# Side-chain replacements in a minibinder against an Actinomycetes carrier domain-containing protein

The target was a carrier domain-containing protein from Actinomycetes.

Target sequence: MTSGTESRTDDVQGVVLDFLRARTGAEWDAERDLFAEGGLSSLFAMELVVHLEQCFDVEIAGPDLRLDNFRTVRAMTALVDRLRAGGAGG

Starting binder sequence: SSDRERELVREIYEALRDYAARGKPSKDAVEELRRILRRFGIDPSNLDDTGFAAVFEAFREVKREQQ

All structures and outcomes described here were computational predictions, and none was measured.

## 1. Aspartate in place of Ser45

The first mutant carried aspartate in place of Ser45, in a loop of the starting binder, which had no reliable placement on the target. It was predicted to perform on par with this parent and was not kept. Asp45 made no consistent contact with the target.

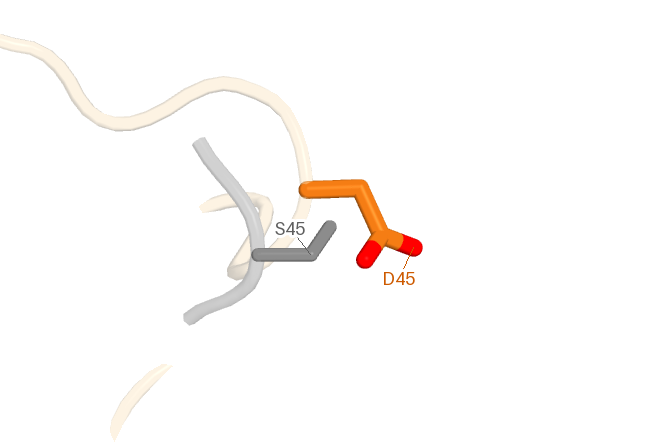
Aspartate (orange) in place of binder Ser45 (gray), with no target residue (blue in close-ups) near enough to be drawn. These views use one predicted model apiece and draw its polar contacts as dashes; the text goes by what most predictions agree on, which may be fewer bonds.

## 2. Replacements at Leu33, Asp49 and Val55

This mutant combined isoleucine in place of Leu33 in helix 2 with phenylalanine in place of Asp49 and asparagine in place of Val55 in helix 3. Predicted binding suffered. Neither mutant nor parent docked convincingly, so contacts could not explain the loss.

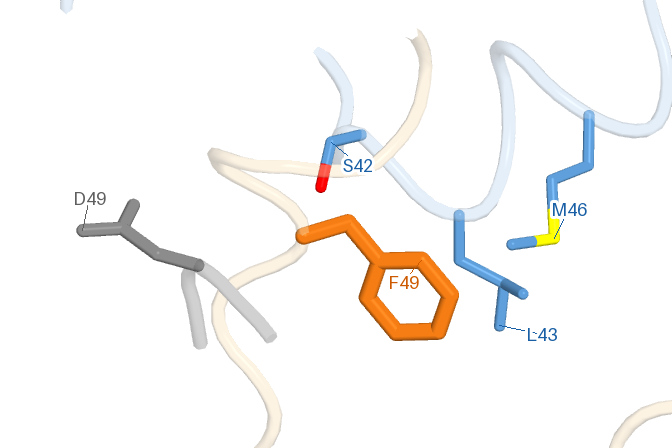
Phenylalanine in place of Asp49, with the parent overlaid on the mutant's pose, near target Ser42, Leu43 and Met46.

## 3. Replacements at Ser26, Ser45 and Phe56

The starting binder next received methionine in place of Ser26 in helix 2, aspartate in place of Ser45 in the loop, and isoleucine in place of Phe56 in helix 3. With these installed, it was predicted to be a superior binder and became the parent.

The complex now had a defined arrangement. Ile56 lay against target Met46, Val49 and Leu65, Asp45 grazed target Ser41 and Ser42, and Met26 had no stable partner. A compact, branched side chain may have fitted that hydrophobic patch better than a ring, although the isoleucine was never tested alone.

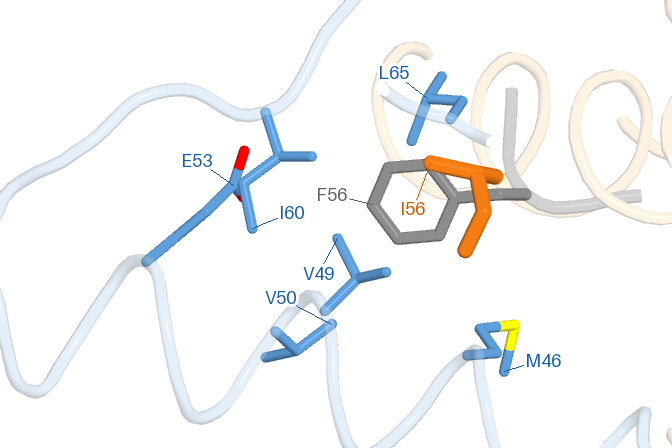
Isoleucine in place of Phe56, with target residues including Met46, Val49 and Leu65.

## 4. Leucine in place of Phe52

Leucine was introduced in place of Phe52, a helix 3 residue nestled among target Ala45, Val49, Leu65, Arg66, Leu67 and Phe70. Judged against the parent, it conferred essentially no change in predicted binding, and phenylalanine was retained. Leu52 no longer reached target Val49 or Leu65 but kept the other contacts, suggesting that a branched aliphatic group could fill enough of this site.

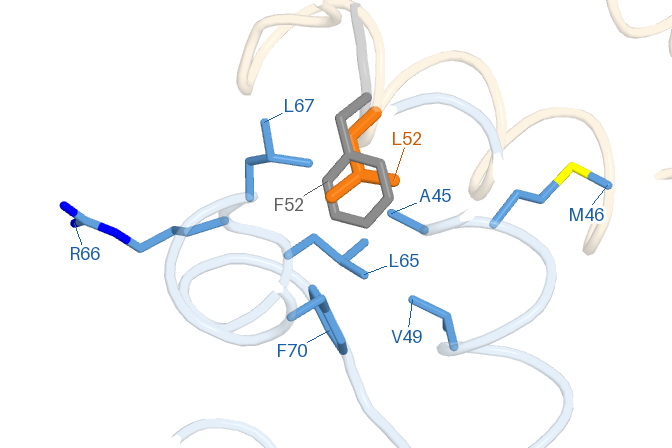
Leucine in place of Phe52, with target Ala45, Met46, Val49, Leu65, Arg66, Leu67 and Phe70.

## 5. Replacements at Leu33, Asp49 and Ile56

This mutant had glutamate in place of Leu33, serine in place of Asp49 and valine in place of Ile56. In the parent, Leu33 had no regular target contact, Asp49 rested on target Arg66 and hydrogen-bonded to the backbone of target Leu67, and Ile56 covered the hydrophobic patch.

The mutant was predicted to perform worse than the parent, and its placement became uncertain. Shorter side chains at positions 49 and 56, or the new charge in helix 2, could each have contributed.

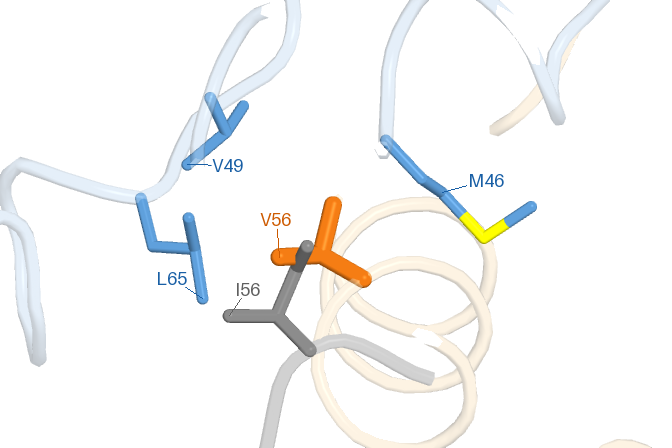
Valine in place of Ile56, with target Met46, Val49 and Leu65.

## 6. Methionine in place of Phe52

Methionine was tried in place of Phe52, whose ring occupied the site around target Ala45, Leu67 and Phe70. Modelled binding suffered, and no dependable pose remained. Because leucine had been tolerated, hydrophobicity alone seemed insufficient, and the flexible, unbranched methionine may have lacked the necessary shape.

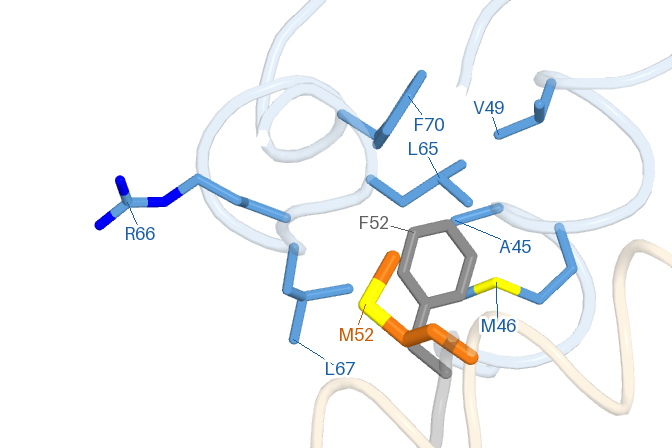
Methionine in place of Phe52, with target residues including Ala45, Leu67 and Phe70.

## 7. Proline in place of Leu47

Proline was put in place of Leu47, a loop residue that leaned on target Ser42 and Leu43 and hydrogen-bonded to that serine through its own backbone. The result was predicted to be an inferior binder, with no settled position on the target. Proline restricts the backbone and lacks an amide hydrogen, so it may have disturbed both hydrogen bonding and packing.

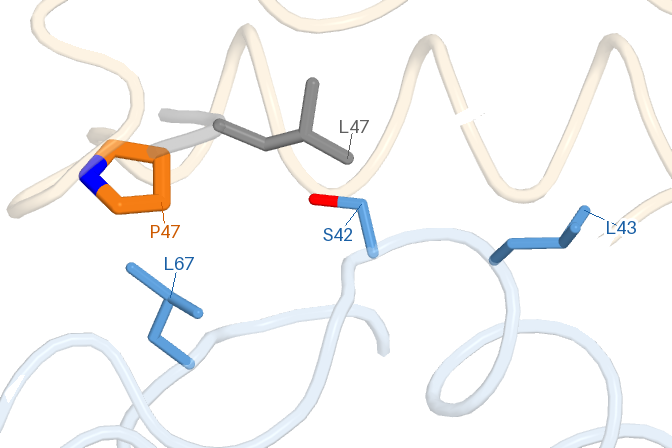
Proline in place of Leu47, with target Ser42, Leu43 and Leu67.

## 8. Replacements at Asp48, Phe52 and Arg60

This mutant carried methionine in place of both Asp48 and Phe52, and phenylalanine in place of Arg60. Asp48, in the loop, had only brushed target Leu67, while Phe52 filled its largely hydrophobic site. Arg60, in helix 3, had formed a salt bridge with target Glu53 and a hydrogen bond to the backbone of target Ile60.

Judged against the parent, the combination greatly diminished predicted binding, and the binder could not be placed reliably. Met52 had already been unfavorable alone, and removing the polar contacts at position 60 plausibly added to the cost.

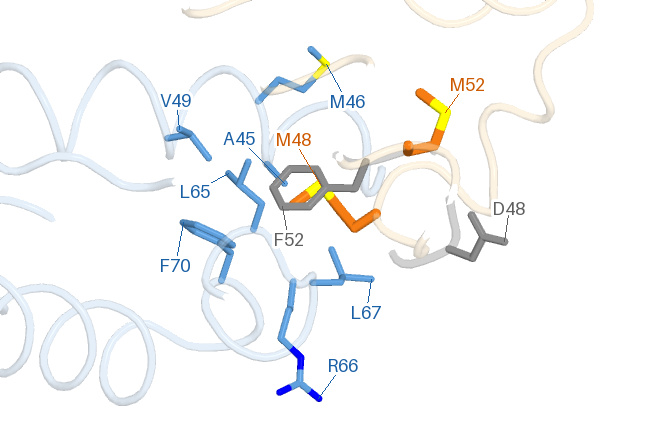
Methionine in place of Phe52 and Asp48, with target residues including Leu65, Arg66, Leu67 and Phe70.

## 9. Phenylalanine in place of Leu47

Phenylalanine was tested in place of Leu47, the loop's contact with target Ser42 and Leu43. The mutant was predicted to perform worse than the parent. It yielded no trustworthy pose, but the ring may have been too bulky for the loop to sit as before.

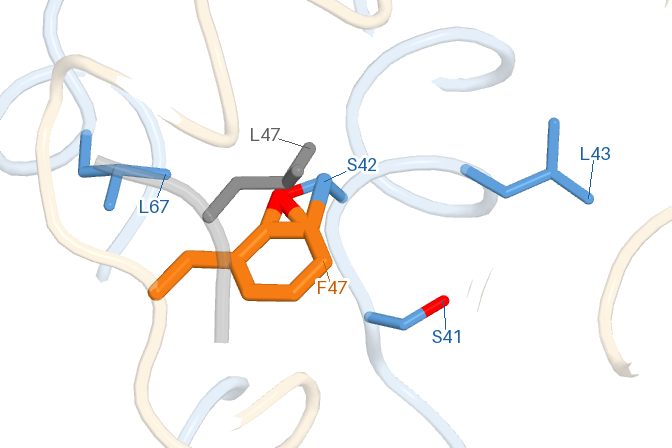
Phenylalanine in place of Leu47, with target Ser41, Ser42, Leu43 and Leu67.

## 10. Glutamate in place of Ile56

Glutamate was introduced in place of Ile56, which had touched target Met46, Val49 and Leu65. Computed binding suffered, and the docking became ill-defined. The likely cause was the cost of stripping water from a carboxylate to set it against nonpolar side chains.

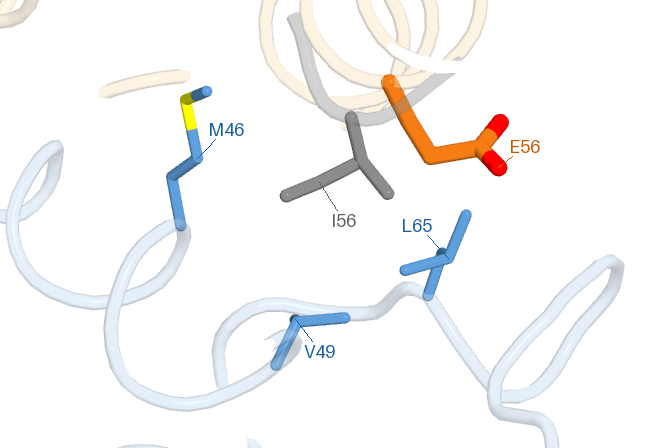
Glutamate in place of Ile56, with target Met46, Val49 and Leu65.

## 11. Replacements at Pro44, Leu47 and Glu57

This mutant combined leucine in place of Pro44, phenylalanine in place of Leu47 and methionine in place of Glu57. In the loop, Pro44 had lightly touched target Ser41, Ser42 and Leu43, and Leu47 had packed against the same stretch. Glu57, in helix 3, had no persistent target contact.

So modified, the design was predicted to be an inferior binder, and it lacked a clear pose. Phe47, unfavorable alone, may have sufficed to explain the loss.

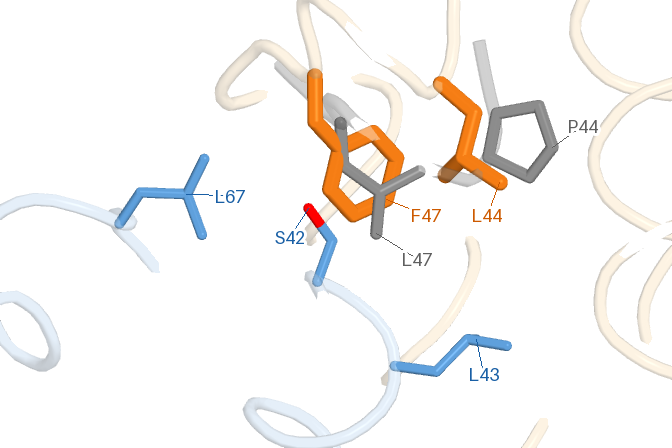
Phenylalanine in place of Leu47 and leucine in place of Pro44, with target Ser42, Leu43 and Leu67.

## 12. Leucine in place of Val55

Leucine was put in place of Val55, a helix 3 residue in contact with target Leu43. Judged against the parent, it greatly improved predicted binding, and this mutant became the new parent.

Leu55 packed against target Met46 instead. Helix 2 also gained contacts, with binder Met26 meeting target Met46 and Glu47, and binder Lys27 meeting target Arg23. The longer hydrophobic side chain may have adjusted how the binder sat, letting helix 2 engage more fully.

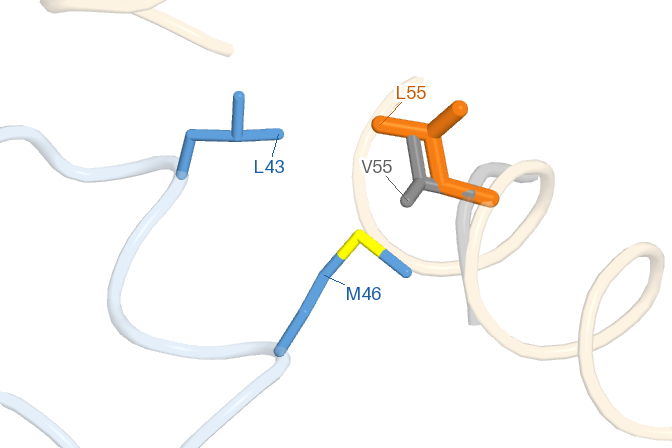
Leucine in place of Val55, with target Leu43 and Met46.

## 13. Leucine in place of Val30

Leucine was next tried in place of Val30, which lay in helix 2 against target Leu43 and Glu47. The mutant was predicted to perform far worse than the parent. Leu30 still touched target Leu43 but lost target Glu47, suggesting that the larger side chain fitted poorly between the helices.

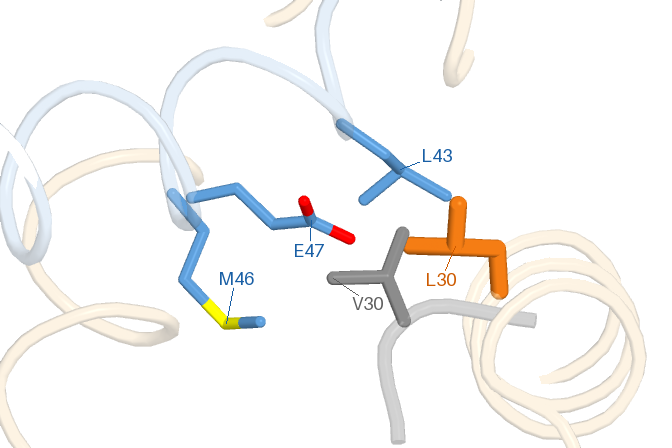
Leucine in place of Val30, with target Leu43, Met46 and Glu47.

## 14. Glutamate in place of Asp49

This mutant carried glutamate in place of Asp49, which had contacted target Arg66 and hydrogen-bonded to the backbone of target Leu67. Predicted binding suffered severely.

Glu49 only skimmed target Gly62, Pro63 and Leu65. Binder Leu55 gained contact with target Leu43, but binder Pro44 lost its backbone hydrogen bond to that residue, and binder Lys27 and Asp45 no longer packed against target Arg23 and Ser41, respectively. As the charge was unchanged, the extra methylene probably displaced the carboxylate and shifted the wider interface.

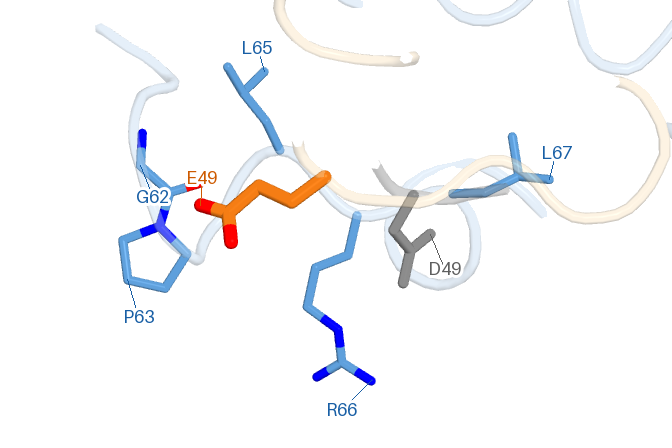
Glutamate in place of Asp49, with target Gly62, Pro63, Leu65, Arg66 and Leu67.

## 15. Tyrosine in place of Leu47

Tyrosine was introduced in place of Leu47, which still lay against target Ser42 and Leu43. With it installed, the design was predicted to be a far inferior binder.

Tyr47 reached target Phe35, Ser42 and Leu67, binder Asp48 took over the backbone hydrogen bond to target Ser42, and binder Leu55 met target Ser42 and Leu43. However, binder Lys27 parted from target Arg23, binder Leu33 left target Met46, and binder Pro44 lost its backbone bond to target Leu43. As suspected for phenylalanine, a ring seemed to unseat the loop, and the new contacts did not compensate.

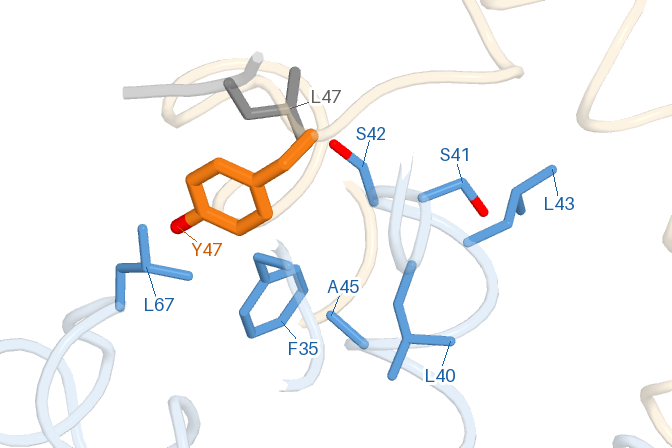
Tyrosine in place of Leu47, with target residues including Phe35, Ser42, Leu43 and Leu67.

## 16. Histidine in place of Arg60

Histidine was put in place of Arg60, which had paired with target Glu53 and hydrogen-bonded to the backbone of target Ile60. Judged against the parent, it conferred much stronger predicted binding and was kept.

His60 hydrogen-bonded to target Glu53 and packed against both it and target Glu59. Binder Val30 gained contact with target Met46 as binder Met26 lost it, and the backbone of binder Asp45 bonded to target Ser42. A compact polar ring may have suited this acidic edge better than a long, flexible arginine, even without the salt bridge.

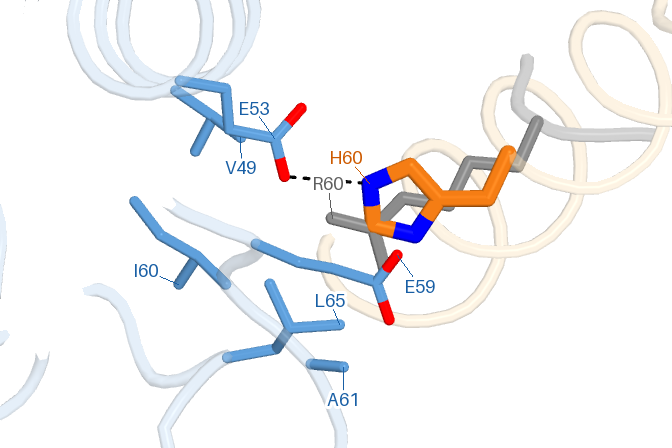
Histidine in place of Arg60, with target residues including Glu53, Glu59 and Ile60.

## The best design and the target's preferences

Mutant 16 was the best design, with a confidently modelled interface and far better predicted binding than the starting binder. It carried the replacements Met26, Asp45, Leu55, Ile56 and His60.

Final binder sequence: SSDRERELVREIYEALRDYAARGKPMKDAVEELRRILRRFGIDPDNLDDTGFAALIEAFHEVKREQQ

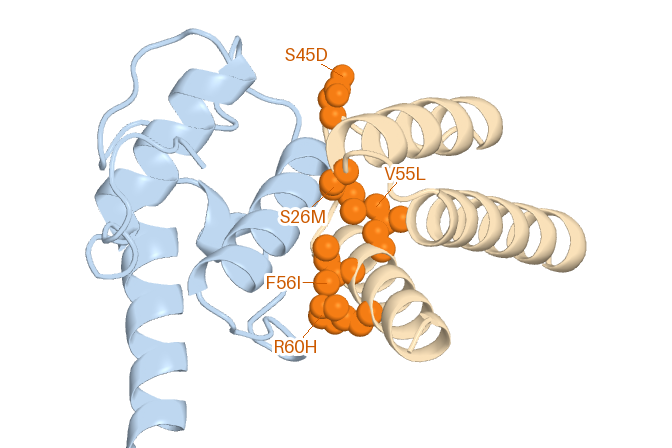
The final complex, with the target in pale blue, the binder in pale orange and the replaced side chains as orange spheres.

The predictions favored a hydrophobic face on helix 3, where binder Phe52, Ile56 and Phe59 covered the surface around target Met46, Val49, Leu65 and Phe70. Phenylalanine or leucine served at position 52, isoleucine suited 56, and leucine was much preferred to valine at 55, although Leu55 was not among the final direct contacts. Polar residues flanked this face, with a short aspartate at 49 for the backbone of target Leu67 and a histidine at 60 for target Glu53.

The models also favored a small valine at binder position 30, against target Leu43, Met46 and Glu47, and a leucine at binder position 47, within a loop whose backbone bonded to target Ser41, Ser42 and Leu43. They disfavored leucine at 30, proline or an aromatic ring at 47, a longer acid at 49, methionine at 52 and a negative charge at 56.